Mutating a minibinder against a STAS domain protein

The target is a STAS domain-containing protein from Micromonosporaceae.

Target sequence: MVPENSKCVVTIVARDDRTVWMRLLGALDIDADPVLAAAVTRLSELAPRAVVLDLAGVTFAGATLCHFLVRTRTTVPGASILIRNASPQVQFVMTATGIDGLVVDGVERLPRSAG

Starting binder sequence: MRITYEIARNKKTGTIQIIIEVRFPSGMLIYHLHLFPGGTIRDARREARRLVRVYRRYYRRRRRRFQ

The predicted pose of the binder on its target:
């Protein structure tokens, strides 16, 4: 659920100290950078062992996503970073920049029957 | 269930963010980080109060899942 007045929303769920589930919604352009920076700050405070990043709601990704992933890696260097529901556009960006091999520990594509 | 908000301005860009924290009795935490597209801190505060109402309704309808 995304309130209609927001162009980008980050949701962070911390049930315990080990795994943080995070969802990015909307367009990840330069305007999203401050919200993504705030998300990195929350990850630093939570200090998880794993970050599961759900990208199903991302409508556009570019350099800002890559910047966010690098910052996440440097901020929580011991944590696994696992991406779920990466669209073809998101996968293309990550492959073209090499980010999927350098800073991310796993990428899962959107399911075939995504409904 | 406790819902609070915080408003933060980025000093370099002037961008305002609304950070909603939802804390459940179980100890579970949920953050919703919203970009506020423009306006004053006063405008952002009004929007934050609206978002709290939206999230409160959302989580009340789903309290079985978030206890």
């Amino acid at each position: 659920m995304v309130p209609e007045n927001s162009k980008c929303v980050v949701t962070i769920v911390a049930r315990d100290d080990r795994t943080v589930w995070m969802r990015l919604l909307g367009a990840l352009d330069i305007d999203a950078d401050p919200v993504l920076a705030a998300a990195v700050t929350r990850l630093s405070e939570l200090a998880p062992r794993a970050v599961v990043l759900d990208l199903a709601g991302v409508t556009f990704a570019g350099a800002t996503l890559c910047h966010f992933l690098v910052r996440t890696r440097t901020t929580v260097p011991g944590a696994s970073i696992l991406i779920r529901n990466a669209s073809p556009q998101v996968q293309f960006v990550m492959t073209a920049t090499g980010i999927d091999g350098l800073v991310v520990d796993g990428v899962e594509r959107l399911p075939r029957s995504a409904g | 269930m406790r819902i609070t908000y915080e408003i933060a301005r980025n000093k370099k860009t002037g961008t305002i963010q609304i950070i909603i924290e939802v804390r459940f009795p179980s100890g579970m935490l949920i953050y919703h980080l919203h970009l506020f597209p423009g306006g004053t801190i006063r405008d952002a505060r009004r929007e934050a109060r609206r978002l709290v109402r939206v999230y409160r309704r959302y989580y009340r309808r789903r309290r079985r899942r978030f206890q």

All structures and binding effects here are computed estimates that only experiments could confirm.

If the binder takes on p.Tyr31Arg, its predicted engagement with the target is severely impaired. Tyr31, in the binder's third strand, forms a backbone hydrogen bond with target Ile12 and rests against Ile12 and Arg42. Arginine keeps the bond but loses the packing and brings a positive charge near Arg42, a likely source of repulsion. The pose shifts, and the starting binder remains the working design.

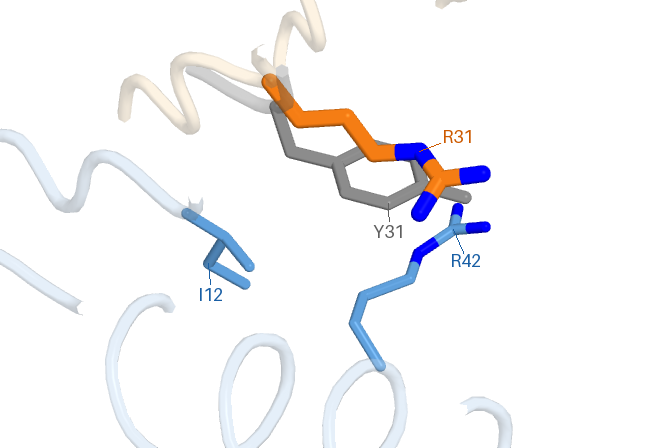
Binder p.Tyr31Arg beside target Ile12 and Arg42, with the old side chain gray, the new one orange and target residues blue. Only one of the repeated predictions is pictured each time, with dashes for its possible hydrogen bonds; the text follows the consensus of the predictions, so the two can differ.

Carrying p.Gln17Phe, p.Ile19Trp and p.Leu33Phe, the binder is expected to bind much less readily. In its second strand, Gln17 lies against target Pro34 and Val35, while Ile19 grazes Arg42. Third-strand Leu33 contacts target Val10, Ala38 and Ala39. The mutant has no reliable pose. The added aromatic bulk may crowd the interface, but no single mutation can be blamed.

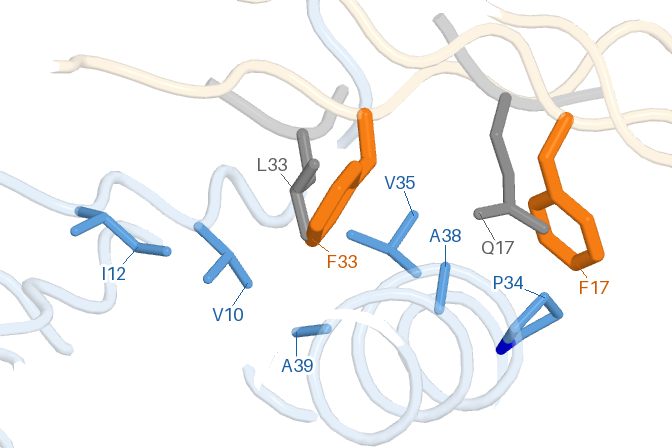
Binder p.Leu33Phe and p.Gln17Phe with target Val10, Pro34, Val35, Ala38 and Ala39.

Consider p.Gln17Thr, p.Leu29Val and p.Leu35Gln, which together improve predicted binding. Thr17 contacts target Val35 and Ala38, leaving Pro34, and Val29 preserves the backbone bond to target Ala14. Both are beta-branched residues, which suit strands. Leu35, in the third strand, paired with the backbone of target Cys8 and touched Asp31 and Val35; Gln35 hydrogen-bonds to the backbones of both Cys8 and Asp31, a plausible benefit of its amide. Credit cannot be divided, and all three mutations enter the working design.

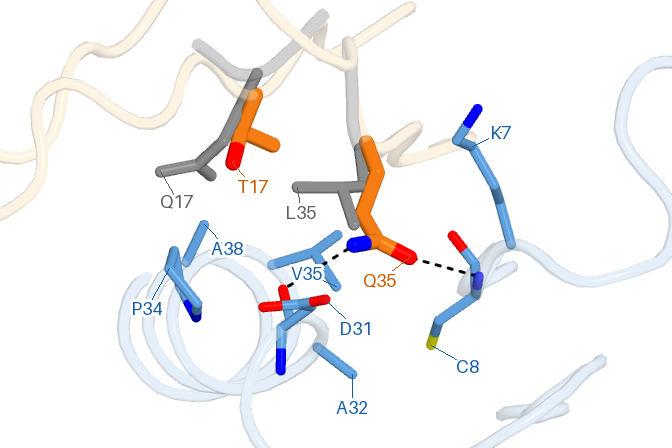
Binder p.Leu35Gln and p.Gln17Thr with target Cys8, Asp31, Pro34, Val35 and Ala38.

With p.Gln35Glu in place, modelled binding is far weaker than for the working design, and no dependable pose emerges. Glutamate has nearly glutamine's shape, but its side chain cannot donate hydrogen bonds to backbone carbonyls. It would also put a negative charge near target Asp31, which may explain why it fares so much worse than the original, uncharged leucine. Gln35 stays.

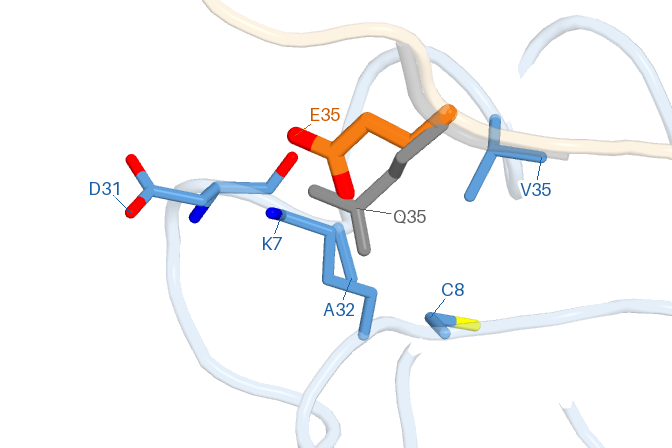
Binder p.Gln35Glu overlaid on the earlier pose, near target Lys7, Cys8, Asp31 and Val35.

When p.Thr15Glu, p.Gln35Phe and p.Glu47Tyr are introduced, predicted binding is greatly weakened. Second-strand Thr15 touches target Pro34, whereas Glu47, in the binder's helix, has no stable contact. The mutant cannot be placed with confidence. Replacing the Gln35 amide with a bulky ring is one possible cause, and adding charge beside the nonpolar proline is another.

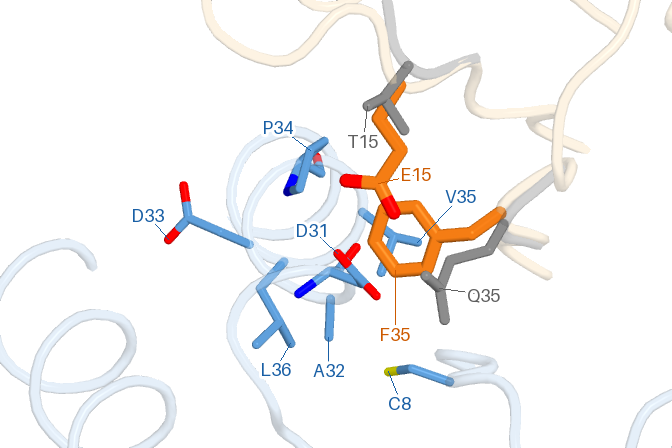
Binder p.Gln35Phe and p.Thr15Glu overlaid on the earlier pose, near target Cys8, Asp31, Pro34 and Val35.

Binding after p.Ile30Met, p.Tyr31Glu and p.Pro37Lys is computed to be much weaker, with the pose uncertain. Third-strand Ile30 and loop residue Pro37 normally touch target Val13 and Lys7, respectively. Glu31 could attract target Arg42, but gives up a ring that now covers Ile12, Arg42 and Leu46, while Lys37 might repel Lys7.

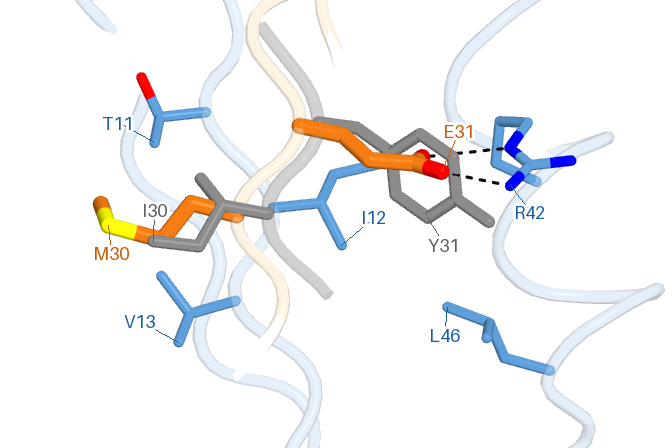
Binder p.Tyr31Glu and p.Ile30Met with target Ile12, Val13, Arg42 and Leu46.

If the binder takes on p.Leu33Phe alone, its engagement will likely be enhanced. In the working design, Leu33 touches target Ile12, Ala38 and Ala39. Phenylalanine retains these and the backbone bond to Val10, and adds packing against Val10 and Arg42. The ring seems to fill the space between the target's strand and helix more completely. Phe33 is kept, and its earlier poor showing probably reflects the mutations around it.

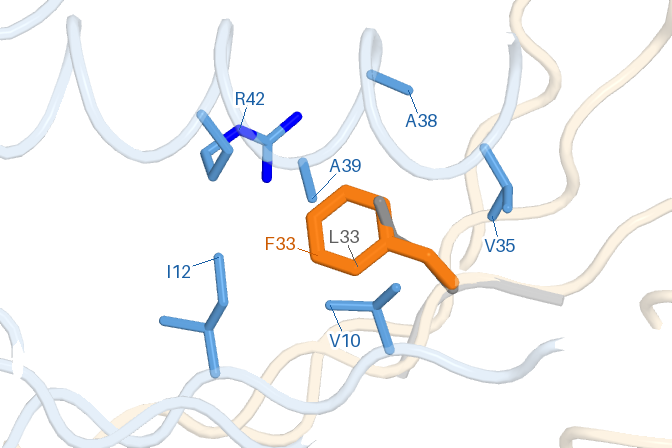
Binder p.Leu33Phe among target Val10, Ile12, Ala38, Ala39 and Arg42.

Given p.Glu6Asn, p.Ile30Phe and p.Phe33Leu, the binder is predicted to bind less readily. Asn6, in the first strand, loses the salt bridge that Glu6 makes with target Arg42. Phe30 touches target Val13 just as isoleucine did, and Leu33 packs only against Ala38 and Ala39. Undoing the phenylalanine gain could account for the decline, so the salt bridge's value remains unclear.

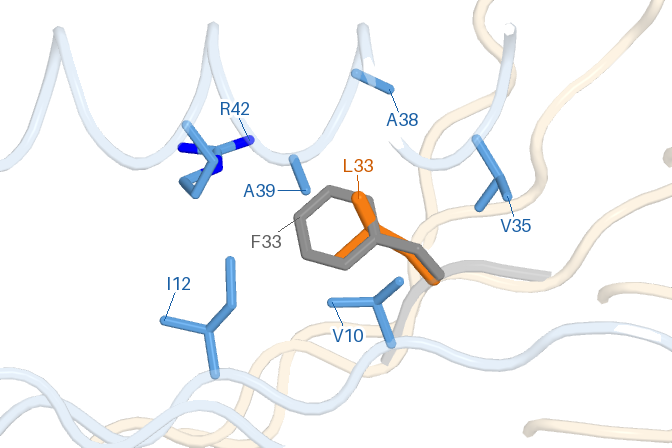
Binder p.Phe33Leu among target Val10, Ile12, Ala38, Ala39 and Arg42.

Consider p.Met28Phe, p.Val29Ala and p.Phe33Arg, which sharply worsen computed binding and leave no convincing pose. Third-strand Met28 normally rests on target Val13 and Arg15, and alanine favors strands less than valine does. Arg33 is the leading suspect, since it would push a charge into a largely nonpolar site beside target Arg42.

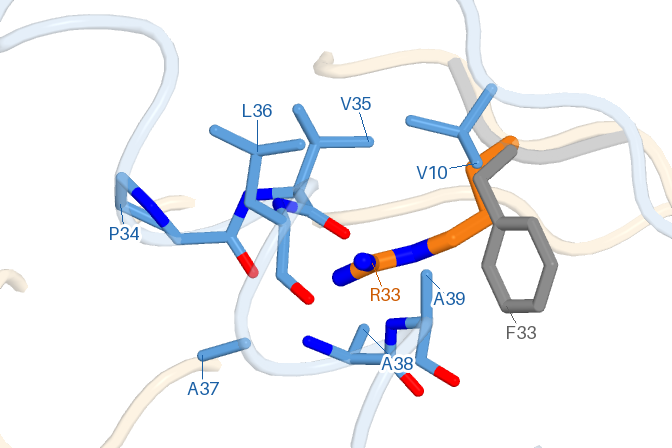
Binder p.Phe33Arg overlaid on the earlier pose, near target Val10, Val35, Ala38 and Ala39.

With p.Glu21Arg, p.Phe33Ile and p.Tyr58Trp in place, predicted binding is about the same as for the working design. Second-strand Arg21 loses a marginal contact with target Arg42, and Trp58, in the helix, loses tyrosine's contact with target Met1. Ile33 keeps the backbone bond and packs against target Val35, Ala38 and Ala39. Another hydrophobic residue appears tolerable here, though the contacts do not explain why the losses cost so little. The working design is unchanged.

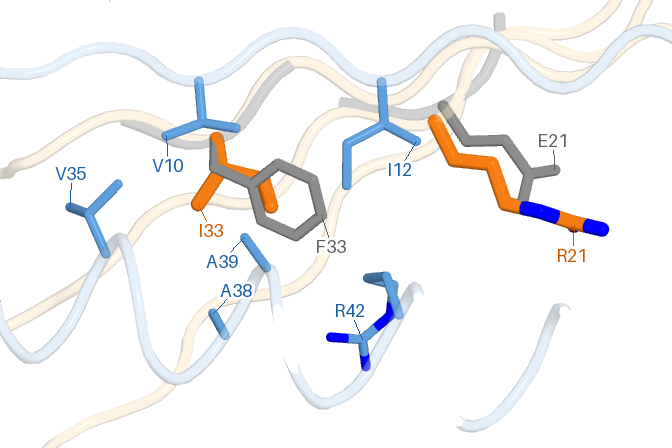
Binder p.Phe33Ile and p.Glu21Arg with target Val10, Val35, Ala38, Ala39 and Arg42.

When p.Phe33Trp, p.Arg50Leu and p.Val54Arg are introduced, binding is expected to fall steeply, and the pose is unresolved. Binder helix residues Arg50 and Val54 only brush target Asn5 and Met1. Tryptophan may be too large for the site Phe33 fills, although an effect of the helix mutations cannot be excluded.

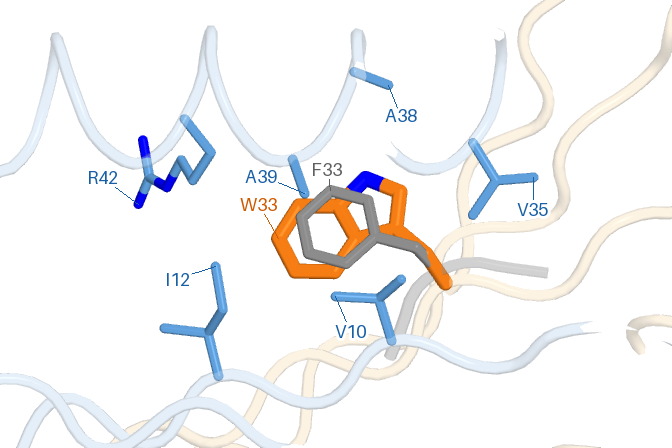
Binder p.Phe33Trp among target Val10, Ile12, Ala38, Ala39 and Arg42.

Binding after p.Ile30Leu, p.Phe33Arg and p.Arg50Tyr is predicted to be far weaker, again without a trustworthy pose. Leucine is a conservative replacement beside target Val13, and binder position 50 is peripheral. Arg33 has now fared badly with different partners, strengthening the inference that its site resists positive charge.

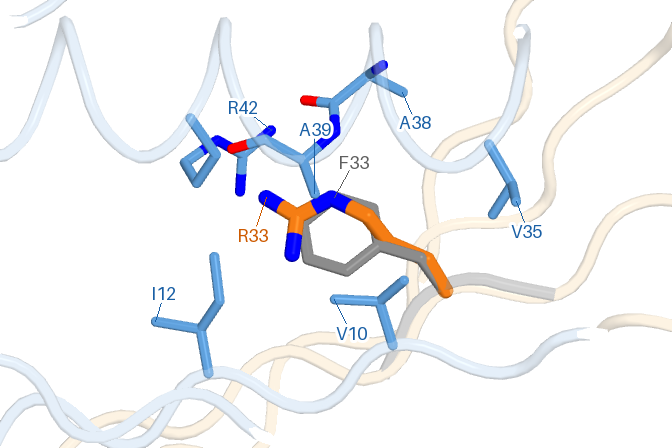
Binder p.Phe33Arg overlaid on the earlier pose, near target Val10, Ile12, Ala38 and Arg42.

If the binder takes on p.Met28Lys, p.Val29Leu and p.Tyr31Asp, its engagement will likely be badly impaired. Lys28 trades packing for a hydrogen bond to the backbone of target Val13, and Leu29 touches target Arg15 but loses the backbone bond to Ala14. Asp31 forms salt bridges with target Arg15 and Arg42 while giving up tyrosine's packing. New charge pairs apparently cannot repay the lost packing and strand pairing.

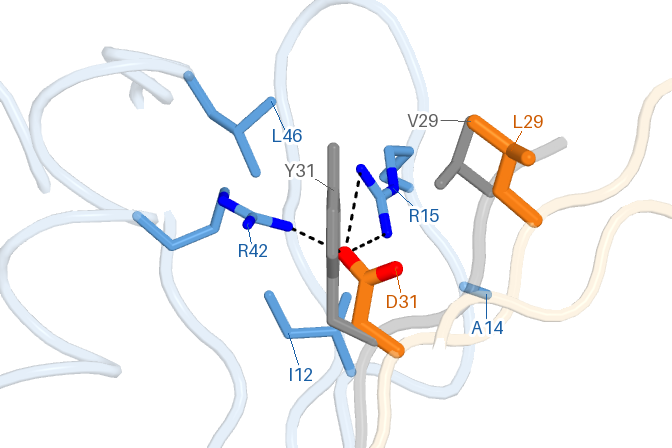
Binder p.Tyr31Asp and p.Val29Leu with target Ile12, Ala14, Arg15 and Arg42.

Bearing p.Tyr55Leu, the binder is modelled to bind less readily. Tyr55, in the helix, lightly touches target Met1 and Val9, and leucine makes no lasting contact. Such faint contacts hardly explain the decline; the ring may also support the binder's own fold. Tyr55 stays.

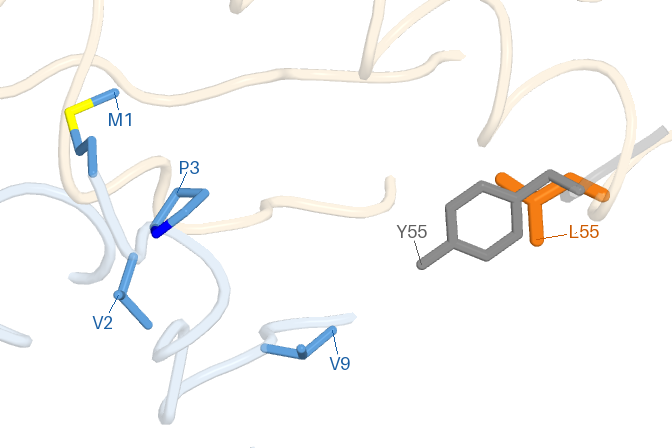
Binder p.Tyr55Leu near target Met1, Val2, Pro3 and Val9.

Consider p.Glu6Lys, p.Met28Glu and p.Tyr55Val, which greatly worsen predicted binding. Lys6 replaces the salt bridge to target Arg42 with a like charge nearby. Glu28 still lies against target Val13 and Arg15, and Val55 only skims Met1. Repulsion and the loss of Tyr55 may both contribute.

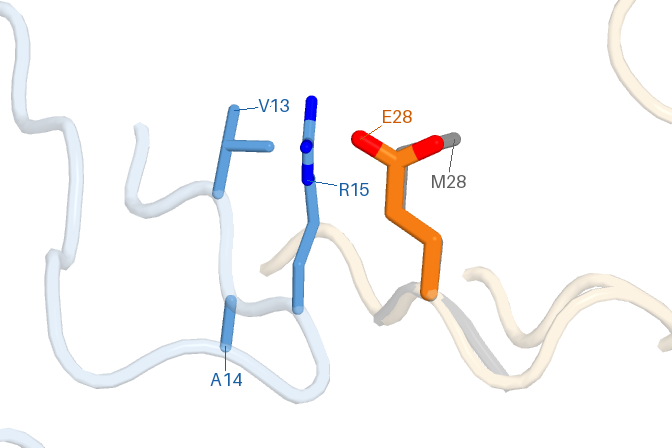
Binder p.Met28Glu beside target Val13, Ala14 and Arg15.

With p.Thr15Val in place, computed binding is about level with the working design. Valine swaps threonine's hydroxyl for a methyl group and still touches target Pro34, suggesting that the hydroxyl matters little. The mutation is not carried forward.

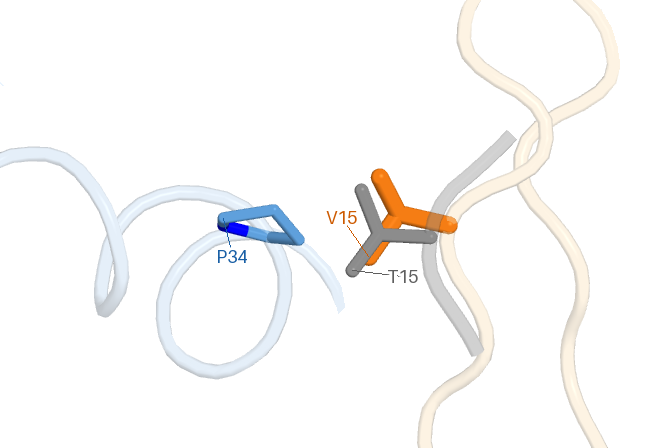
Binder p.Thr15Val beside target Pro34.

When p.Thr15Ala, p.Tyr31Trp and p.Val54Glu are introduced, predicted binding is improved. Ala15 still reaches target Pro34, and Glu54 gives up a faint contact with Met1. Trp31 retains tyrosine's backbone bond and its packing on target Ile12 and Arg42, while extending to Ala14 and Leu46. Its broader ring is the likeliest source of the gain, though no mutant tests it alone. All three join the working design.

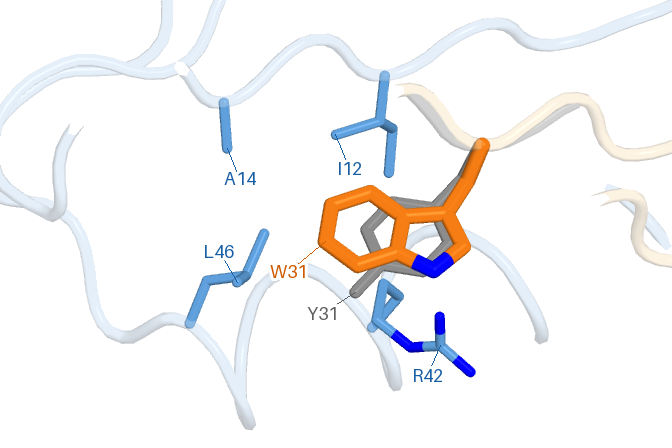
Binder p.Tyr31Trp with target Ile12, Ala14, Arg42 and Leu46.

Binding after p.Glu21Lys is expected to be essentially the same. Glu21 only grazes target Arg42, and lysine makes no persistent contact, so this position seems too peripheral for charge reversal to matter. Glu21 is retained.

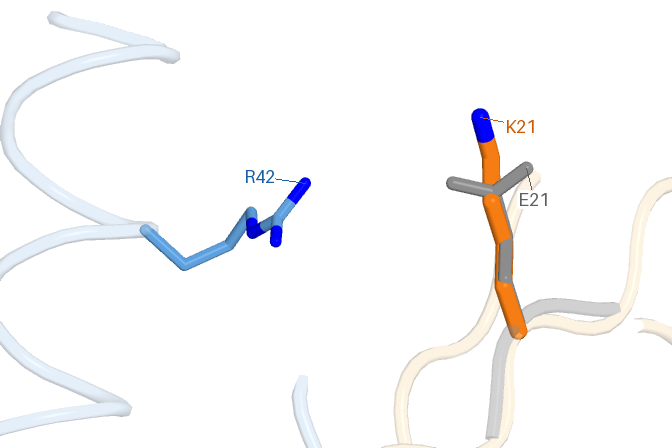
Binder p.Glu21Lys near target Arg42.

If the binder takes on p.Thr17Tyr, p.Met28Gln and p.Gln35Glu, its predicted engagement is heavily impaired, with no credible pose. Tyr17 adds bulk beside target Val35, and Gln28 adds polarity beside Val13 and Arg15. Glu35 was already very damaging alone and could explain the result.

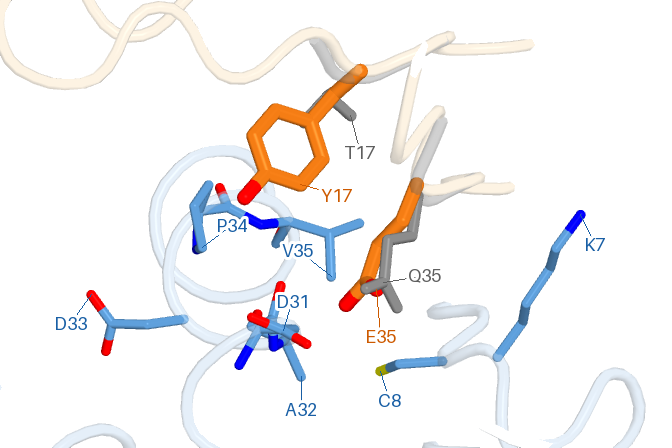
Binder p.Gln35Glu and p.Thr17Tyr overlaid on the earlier pose, near target Cys8, Asp31, Pro34 and Val35.

The best design overall carries p.Thr15Ala, p.Gln17Thr, p.Leu29Val, p.Tyr31Trp, p.Leu33Phe, p.Leu35Gln and p.Val54Glu. It has a confidently modelled interface and is predicted to bind far better than the starting binder.

Final binder sequence: MRITYEIARNKKTGAITIIIEVRFPSGMVIWHFHQFPGGTIRDARREARRLVREYRRYYRRRRRRFQ

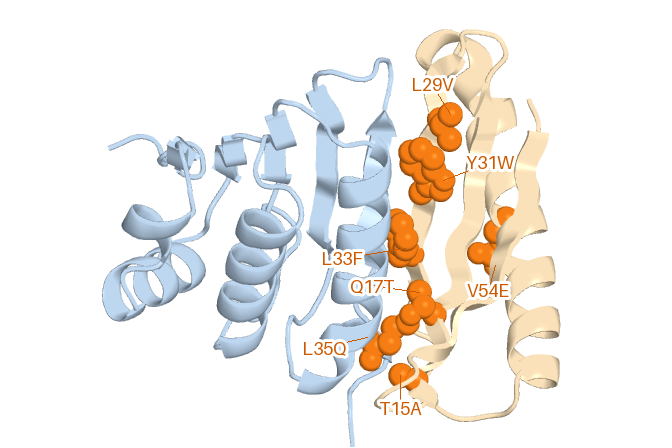
The final complex, with the target pale blue, the binder pale orange and side chains that differ from the start as orange spheres.

Against this target, the predictions favor a binder strand that pairs with the target's edge strand, through backbone bonds from binder positions 29, 31 and 33 to Ala14, Ile12 and Val10. Position 31 prefers a broad aromatic ring, with tryptophan in the best design, covering target Ile12, Ala14, Arg42 and Leu46. Position 33 prefers a hydrophobic side chain, especially phenylalanine, against target Val10, Ile12, Ala38 and Ala39. At position 35, a neutral amide suits the backbones of target Cys8 and Asp31.

Around this core, the better-predicted designs keep small residues at binder positions 15 and 17, Glu6 opposite target Arg42, nonpolar Met28 and Ile30 against target Val13, and Tyr55 in the helix. The predictions disfavor glutamate at binder position 35 and either charge at 31. On evidence from combined mutations only, they also argue against lysine at 6, aromatic bulk at 17, and arginine or tryptophan at 33.